# Nanobody substitutions against the bacterial protein A2Z27_00235

A cysteine on a β-strand marks this site on the bacterial UPF0102 protein A2Z27_00235, offering a partner both backbone hydrogen bonding and a nonpolar surface. Around it lie a neighboring helix and the target's C-terminal segment. All structures here are models, and the binding effects estimated from them have not been tested by experiment.

Target sequence: MVGKVNKKLSGKEGEDSAVNYLAGLGYKILHRNFRAGRKEIDIVALDGKELVFVEVKAGKSKEFGEPELRVDERKQKNLAEVAQKFLAETKLDFESCRFDVLGVDLETKMIVHYRGAFVLPEQE

Starting nanobody: EVQLVESGGGLVQAGESLRLSCAASGSNLNIYMTGWYRQPPGKQREGVAAIMSDGSTYYAESVKGRFAISKANAKNTVYLQMNSLRPEDTAVYYCKVLYQMKAYWGQGTQVTVSS

The two are predicted to dock like this:
């Protein structure tokens, strides 16, 4: 049976689970719901000297595979724009950055973690 | 590999101006962001200003209205115009570029503002 995903409620619950998962891996959580205008990044964290921008996708799914965890090009540009604001404002000394996607099963809280899901788009 | 050269630092009196420049190696790199950071004596490095490839700019609250970041046309050079300088602006200023997901830093240029 395919359950419905309540995007607002599942977003918050998924984000809570993602934060706990990342903290358990030793990441330092810097921000939740970091905003630039009307756009946001769900989690900003540090993995050592690597700055990690995280998109959380939550729901009930038999399997979080690459299609379900894919971030389309428009969303990638929006996330990059928000990440750029963070990068401009941060005092942190970092060596690199990456974008991750976490798929969270809202019933079991199991997580599929896709590291480096996309890169910043090149400018013209 | 990207190499950065900062210039324009020096010793000035409070209220005066300086213009820093940051030149990136290579011609016509698609740099995603160029930022200026500073490390005051005995403190951690902090962000000052940034300019994105689309021309958008960002400033730390402490420098808004006094500092202006800009890009040279068609050049890999970014400027930081620093006006109405204060002693608390004293720091080593670093240029950083973000290119292909990696940060590259210059070696820094000293700015000292005497009262």

In the starting model, the binder's CDR3 loop forms backbone hydrogen bonds with target Glu95 and Cys97. CDR1 and CDR2 meet the target helix around Gln84, Leu87 and Ala88. Numbering runs sequentially along each chain, with no antibody scheme. Every substitution is in the binder, and each mutant is compared with the current lead, initially the starting nanobody.

## Leu98Ile/Met101Tyr

In CDR3, Leu98 rests against target Leu87 and Cys97. Met101 pairs its backbone with that cysteine and also touches target Arg98, Phe99, Val119 and Leu120. The mutant is computed to be strongly unfavorable and yields no reliable pose. A β-branched isoleucine or a rigid ring in place of flexible methionine may fit poorly, but their effects cannot be separated.

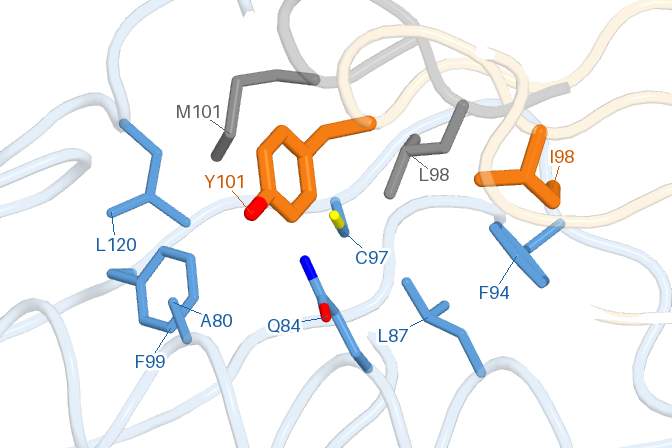
Leu98Ile/Met101Tyr near target Leu87, Cys97, Phe99 and Leu120, with old side chains gray, new ones orange and target residues blue. The close-ups each come from a single predicted structure, whose polar contacts are dashed; the text counts only contacts that most of the models share.

## Tyr32Phe

Tyr32 in CDR1 hydrogen-bonds to target Gln84 and lies against target Leu120. Removing its hydroxyl is computed to be unfavorable. The binder's placement becomes uncertain, and since the ring remains, the missing hydrogen bond is a likely cause.

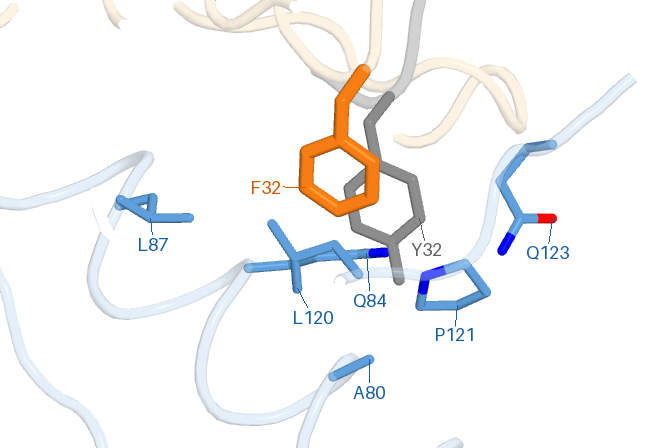
Tyr32Phe beside target Gln84, Leu87 and Leu120.

## Lys102Gly

Lys102 in CDR3 only grazes target Glu95 and Ser96. Glycine here is computed to be strongly unfavorable, with no dependable model of the complex. This position separates the two binder residues that pair with the target backbone, so added flexibility may loosen that stretch.

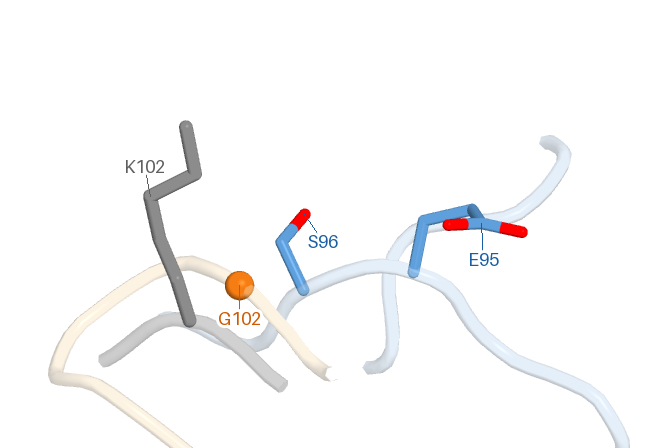
Lys102Gly beside target Glu95 and Ser96.

## Asp54Asn/Ser56Asp

Neither Asp54 nor Ser56, both in CDR2, touches the target consistently. The pair is computed to be neutral and is not carried forward. Asn54 brushes target Gln123, Asp56 finds no lasting partner, and binder Tyr32 loses its hydrogen bond to target Gln84. Moving a negative charge along this edge seems to matter little overall.

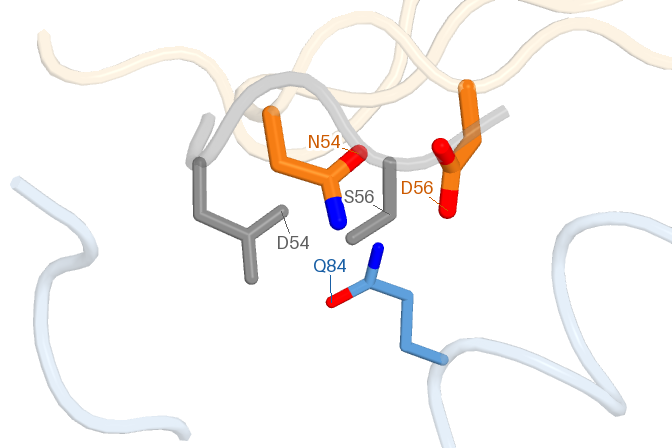
Asp54Asn/Ser56Asp with target Gln84.

## Asn30Leu/Tyr32Leu

In CDR1, Asn30 lightly contacts target Gln123 and Glu124, while Tyr32 engages target Gln84 and Leu120. Two leucines are computed to be unfavorable, and the pose is unresolved. Leucine cannot supply tyrosine's hydrogen bond, though a nonpolar residue near the target's polar tail could also contribute.

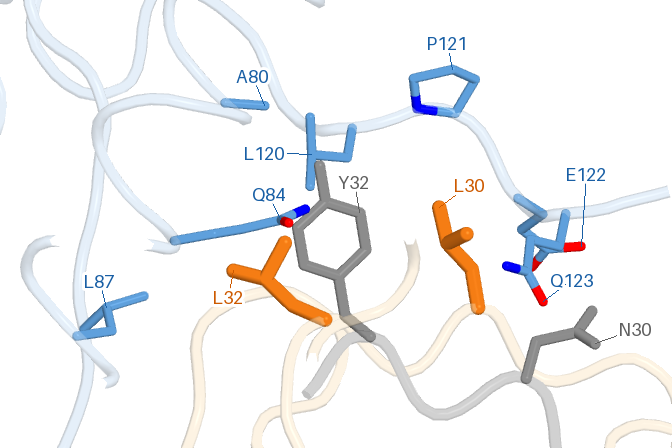
Asn30Leu/Tyr32Leu near target Gln84, Leu120, Glu122 and Gln123.

## Tyr58Ile/Leu98Phe

Tyr58 in CDR2 covers target Lys85 and Ala88, and Leu98 in CDR3 meets target Leu87 and Cys97. Together the substitutions are computed to be strongly unfavorable. No trustworthy pose emerges. Phenylalanine may crowd the space between helix and strand, or isoleucine may cover too little of the helix.

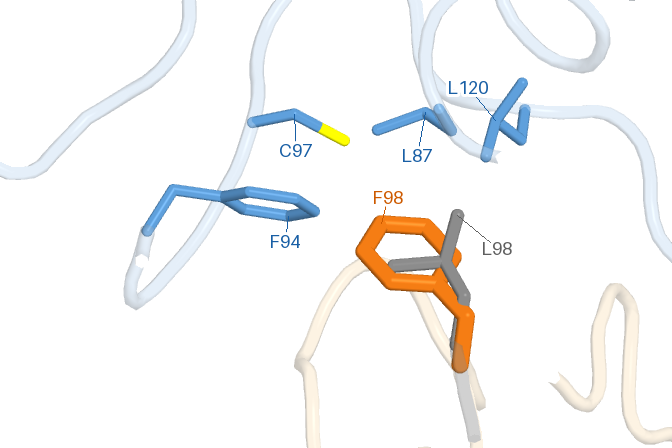
Leu98Phe, laid onto the earlier design's pose, among target Leu87, Phe94, Cys97 and Leu120.

## Met52Phe/Ala103Pro

Met52 in CDR2 leans on target Gln84. Ala103 in CDR3 touches target Phe94 and shares a backbone hydrogen bond with target Glu95. This mutant is computed to be unfavorable, leaving its contacts undefined. Proline lacks an amide hydrogen and restricts the backbone, so it plausibly disrupts the pairing, although neither substitution is isolated here.

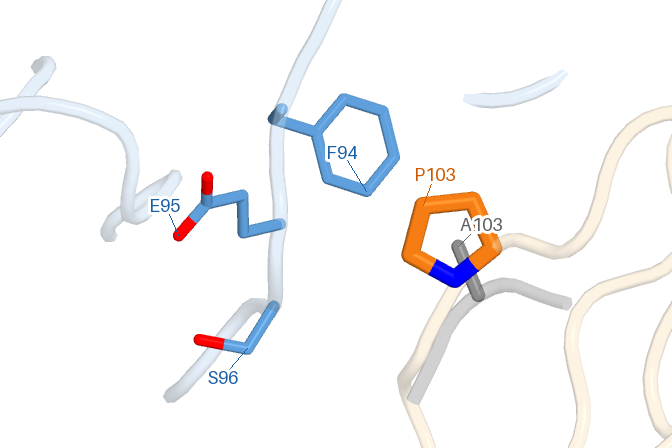
Ala103Pro beside target Phe94, Glu95 and Ser96.

## Tyr32Val/Ala103Asn

Tyr32 spans target Gln84 and Leu120, while Ala103 sits against target Phe94 and Glu95. Replacing both is computed to be unfavorable, and the binder cannot be placed with confidence. Valine lacks tyrosine's reach and hydroxyl, and asparagine brings a polar amide beside an aromatic ring. Either could explain the loss.

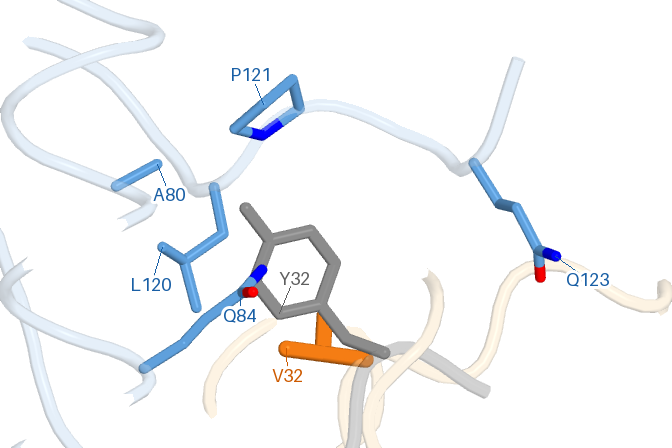
Tyr32Val near target Gln84, Leu120 and Pro121.

## Gln100Tyr

Gln100 in CDR3 makes only glancing contact with target Glu122. Tyrosine is computed to be unfavorable. With no reliable pose and so little contact to lose, the cause remains unclear.

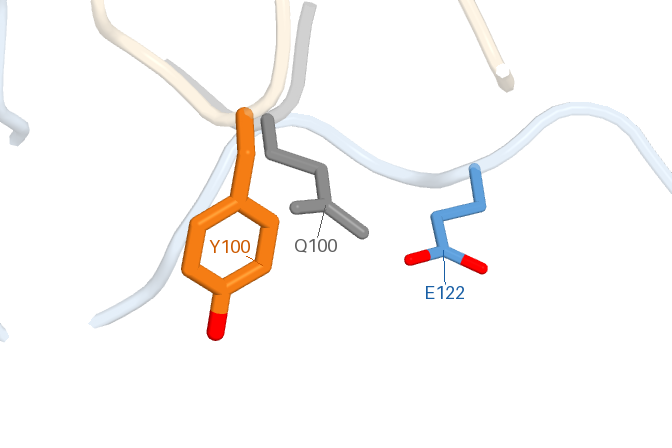
Gln100Tyr with target Glu122.

## Ala50Leu/Ala103Val

Ala50 in CDR2 touches target Ala88, and Ala103 in CDR3 lies against target Phe94 and Glu95. Enlarging both is computed to be strongly favorable, and this mutant becomes the current lead.

Leu50 and Val103 keep the same partners, including the backbone hydrogen bond to target Glu95. Elsewhere, binder Met33 loses contact with target Leu87, and binder Lys96 with target Phe94. The larger nonpolar side chains probably fill space that alanine leaves open, and valine suits an extended backbone. How the gain divides between them is unknown.

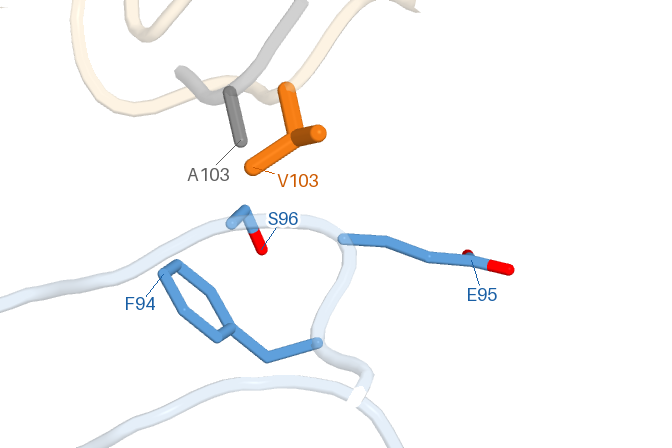
Ala103Val beside target Phe94, Glu95 and Ser96.

## Met52Phe

In the current lead, Met52 contacts target Gln84 and Ala88. Phenylalanine is computed to be favorable and is carried forward with Leu50 and Val103. The ring keeps both contacts and adds target Leu87, while binder Asp54 gains a hydrogen bond to target Gln84. A broad, flat side chain appears to cover this helix face better. That points to proline as the problem in Met52Phe/Ala103Pro, although the surrounding sequence differs.

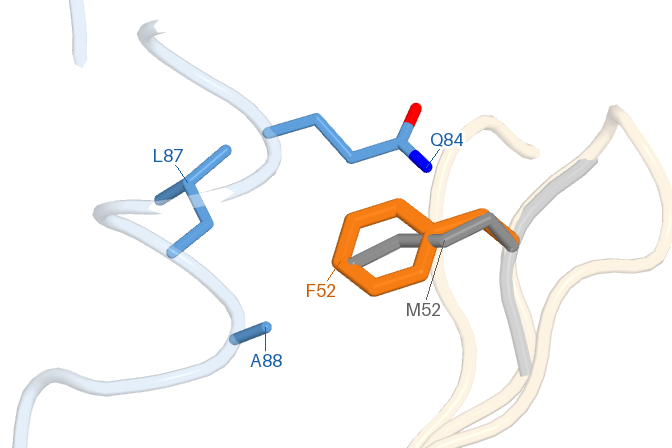
Met52Phe against target Gln84, Leu87 and Ala88.

## Tyr99Ala/Met101Phe

Binder Tyr99 in CDR3 has no consistent target partner, whereas Met101 reaches target Cys97, Arg98, Phe99, Val119 and Leu120. The combination is computed to be strongly unfavorable. Ala99 stays unengaged, and Phe101 keeps the backbone hydrogen bond but loses target Phe99. Binder Phe52 also parts from target Ala88. A ring may be unable to follow methionine's path, though removing the tyrosine could matter as much.

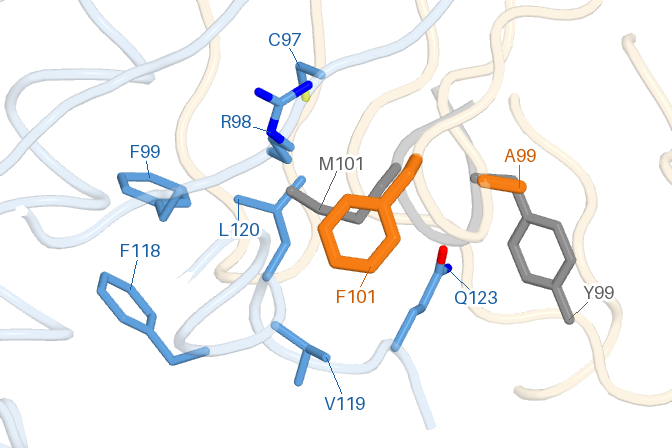
Tyr99Ala/Met101Phe near target Cys97, Arg98, Phe99, Val119 and Leu120.

## Val103Arg

Val103 rests on target Phe94 and Glu95 and pairs with the latter's backbone. Arginine is computed to be strongly unfavorable. It preserves that pairing and even adds a salt bridge to target Asp93 and a hydrogen bond to the backbone of target Phe94. However, packing against that phenylalanine disappears, as does the bond from binder Asp54 to target Gln84. The new polar contacts probably do not repay the lost nonpolar contact and the cost of desolvating a charge.

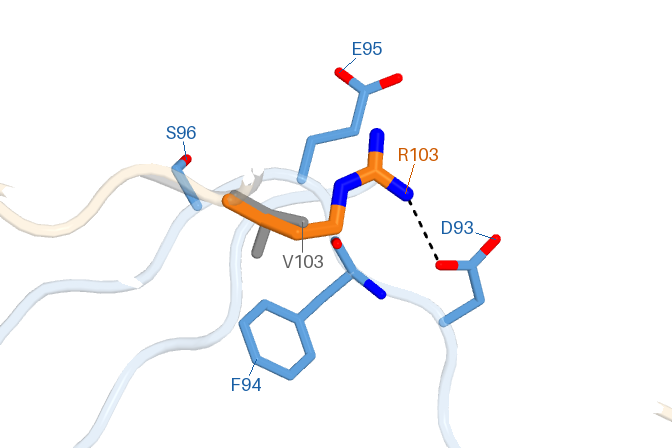
Val103Arg beside target Asp93, Phe94, Glu95 and Ser96.

## Tyr99Arg

Tyr99 sits within CDR3 without a lasting contact to the target. The change to arginine is computed to be strongly unfavorable. Arginine finds no partner either, so the contacts do not explain the result. Tyrosine may instead support the loop's own shape.

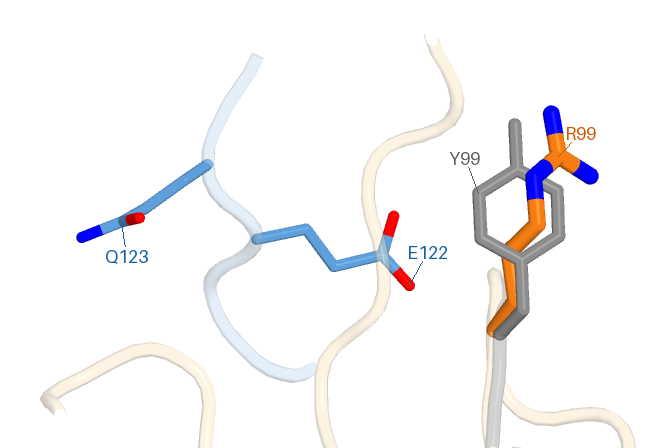
Tyr99Arg with target Glu122 and Gln123.

## Asn30His/Tyr32His

Asn30 now lies against target Glu122, while Tyr32 hydrogen-bonds to target Gln84 and touches target Leu120. The double histidine mutant is computed to be unfavorable. Both packing contacts survive, but His32 bonds to the backbone of target Leu120 and Pro121 instead. Target Gln84 loses its bonds to both binder positions 32 and 54, which may outweigh the new ones.

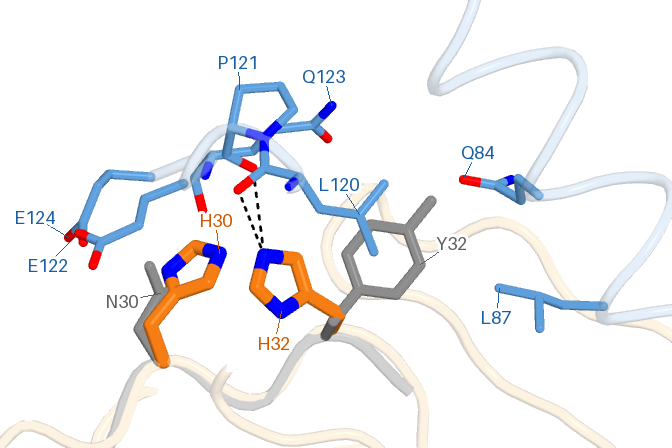
Asn30His/Tyr32His near target Gln84, Leu120, Pro121 and Glu122.

## Asp54Asn/Tyr99His

Asp54 hydrogen-bonds to target Gln84, and Tyr99 has no regular partner. Changing both is computed to be neutral, so the current lead stands. Asn54 shifts to target Gln123, and His99 remains unengaged. Binder Tyr32 trades its bond with target Gln84 for one with Gln123 and gains contact with target Leu87, while binder Asn30 leaves target Glu122. These exchanges may balance out, with histidine's ring standing in for tyrosine's.

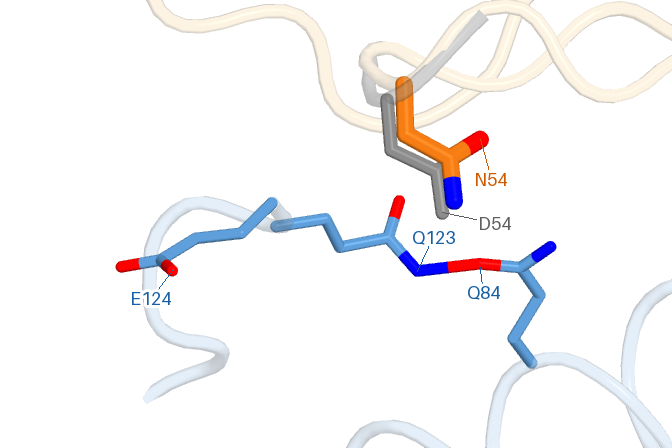
Asp54Asn with target Gln84, Gln123 and Glu124.

## Tyr99Thr

Tyr99, itself without a steady partner, lies between the binder's contacting residues Leu98 and Met101. Threonine is computed to be strongly unfavorable. It grazes target Leu120, and binder Tyr32, Leu98 and Gln100 gain contacts with target Leu87, Leu120 and Val119, respectively. Met101, however, loses target Phe99 and Leu120. This suggests that the loop rearranges at the expense of the methionine's fit.

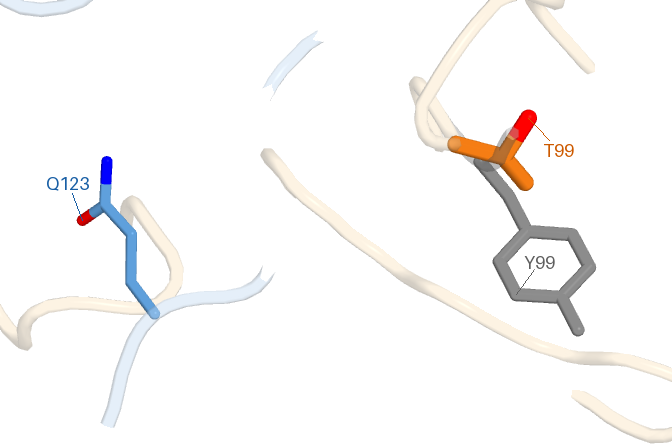
Tyr99Thr with target Gln123.

## Tyr99Asp

Here a short, acidic side chain replaces Tyr99, which has no persistent hold on the target. The substitution is computed to be unfavorable. Asp99 gains no stable contact, and binder Asp54 loses its bond to target Gln84. An indirect effect of removing the ring is again plausible.

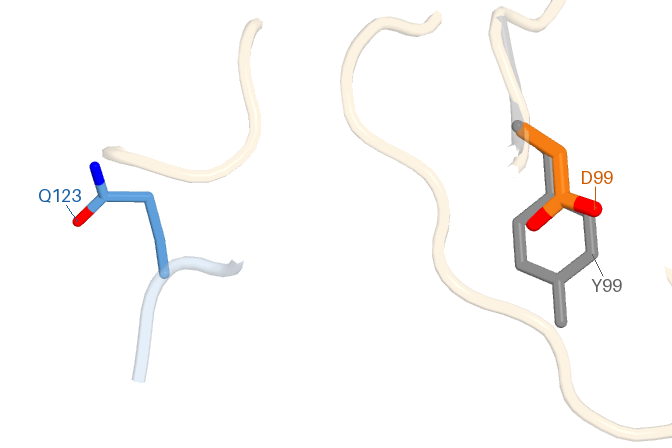
Tyr99Asp with target Gln123.

## The resulting design

The best design is Ala50Leu/Met52Phe/Ala103Val, which is computed to be strongly favorable relative to the start and has a confidently predicted interface.

Final sequence: EVQLVESGGGLVQAGESLRLSCAASGSNLNIYMTGWYRQPPGKQREGVALIFSDGSTYYAESVKGRFAISKANAKNTVYLQMNSLRPEDTAVYYCKVLYQMKVYWGQGTQVTVSS

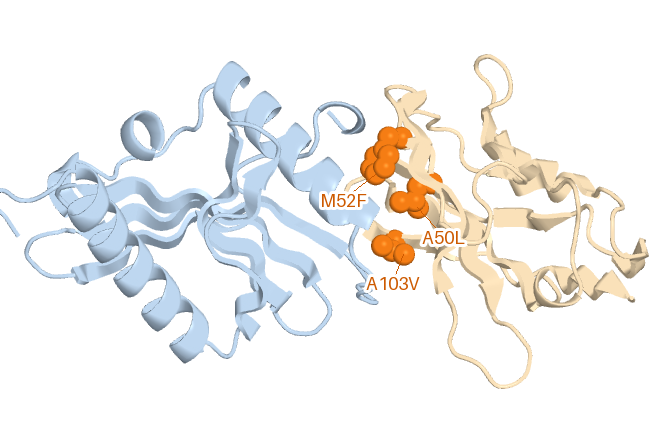
The whole final complex, with the target pale blue, the binder pale orange and the side chains that differ from the start as orange spheres.

## What this target wants from a binder

The predictions favor a CDR3 that pairs its backbone with target Glu95 and Cys97. Along it, they favor flexible methionine at binder position 101, reaching target Phe99 and Leu120, and a compact nonpolar residue such as valine at 103, against target Phe94. Leucine is the best-supported choice at 98, although positions 98 and 101 are only changed alongside others.

Against the target helix, the models favor nonpolar bulk: leucine at binder position 50 and phenylalanine at 52, with Tyr58 retained beside target Ala88. Binder Tyr32 and Asp54 supply hydrogen bonds to target Gln84. Every mutant that replaces Tyr32 is predicted to be worse, whereas position 54 appears to tolerate asparagine.

The predictions argue against glycine at binder position 102, tyrosine at 100, and arginine or probably proline at 103. They also favor keeping an aromatic ring at binder position 99, where a lack of target contacts does not mean the residue can be changed freely.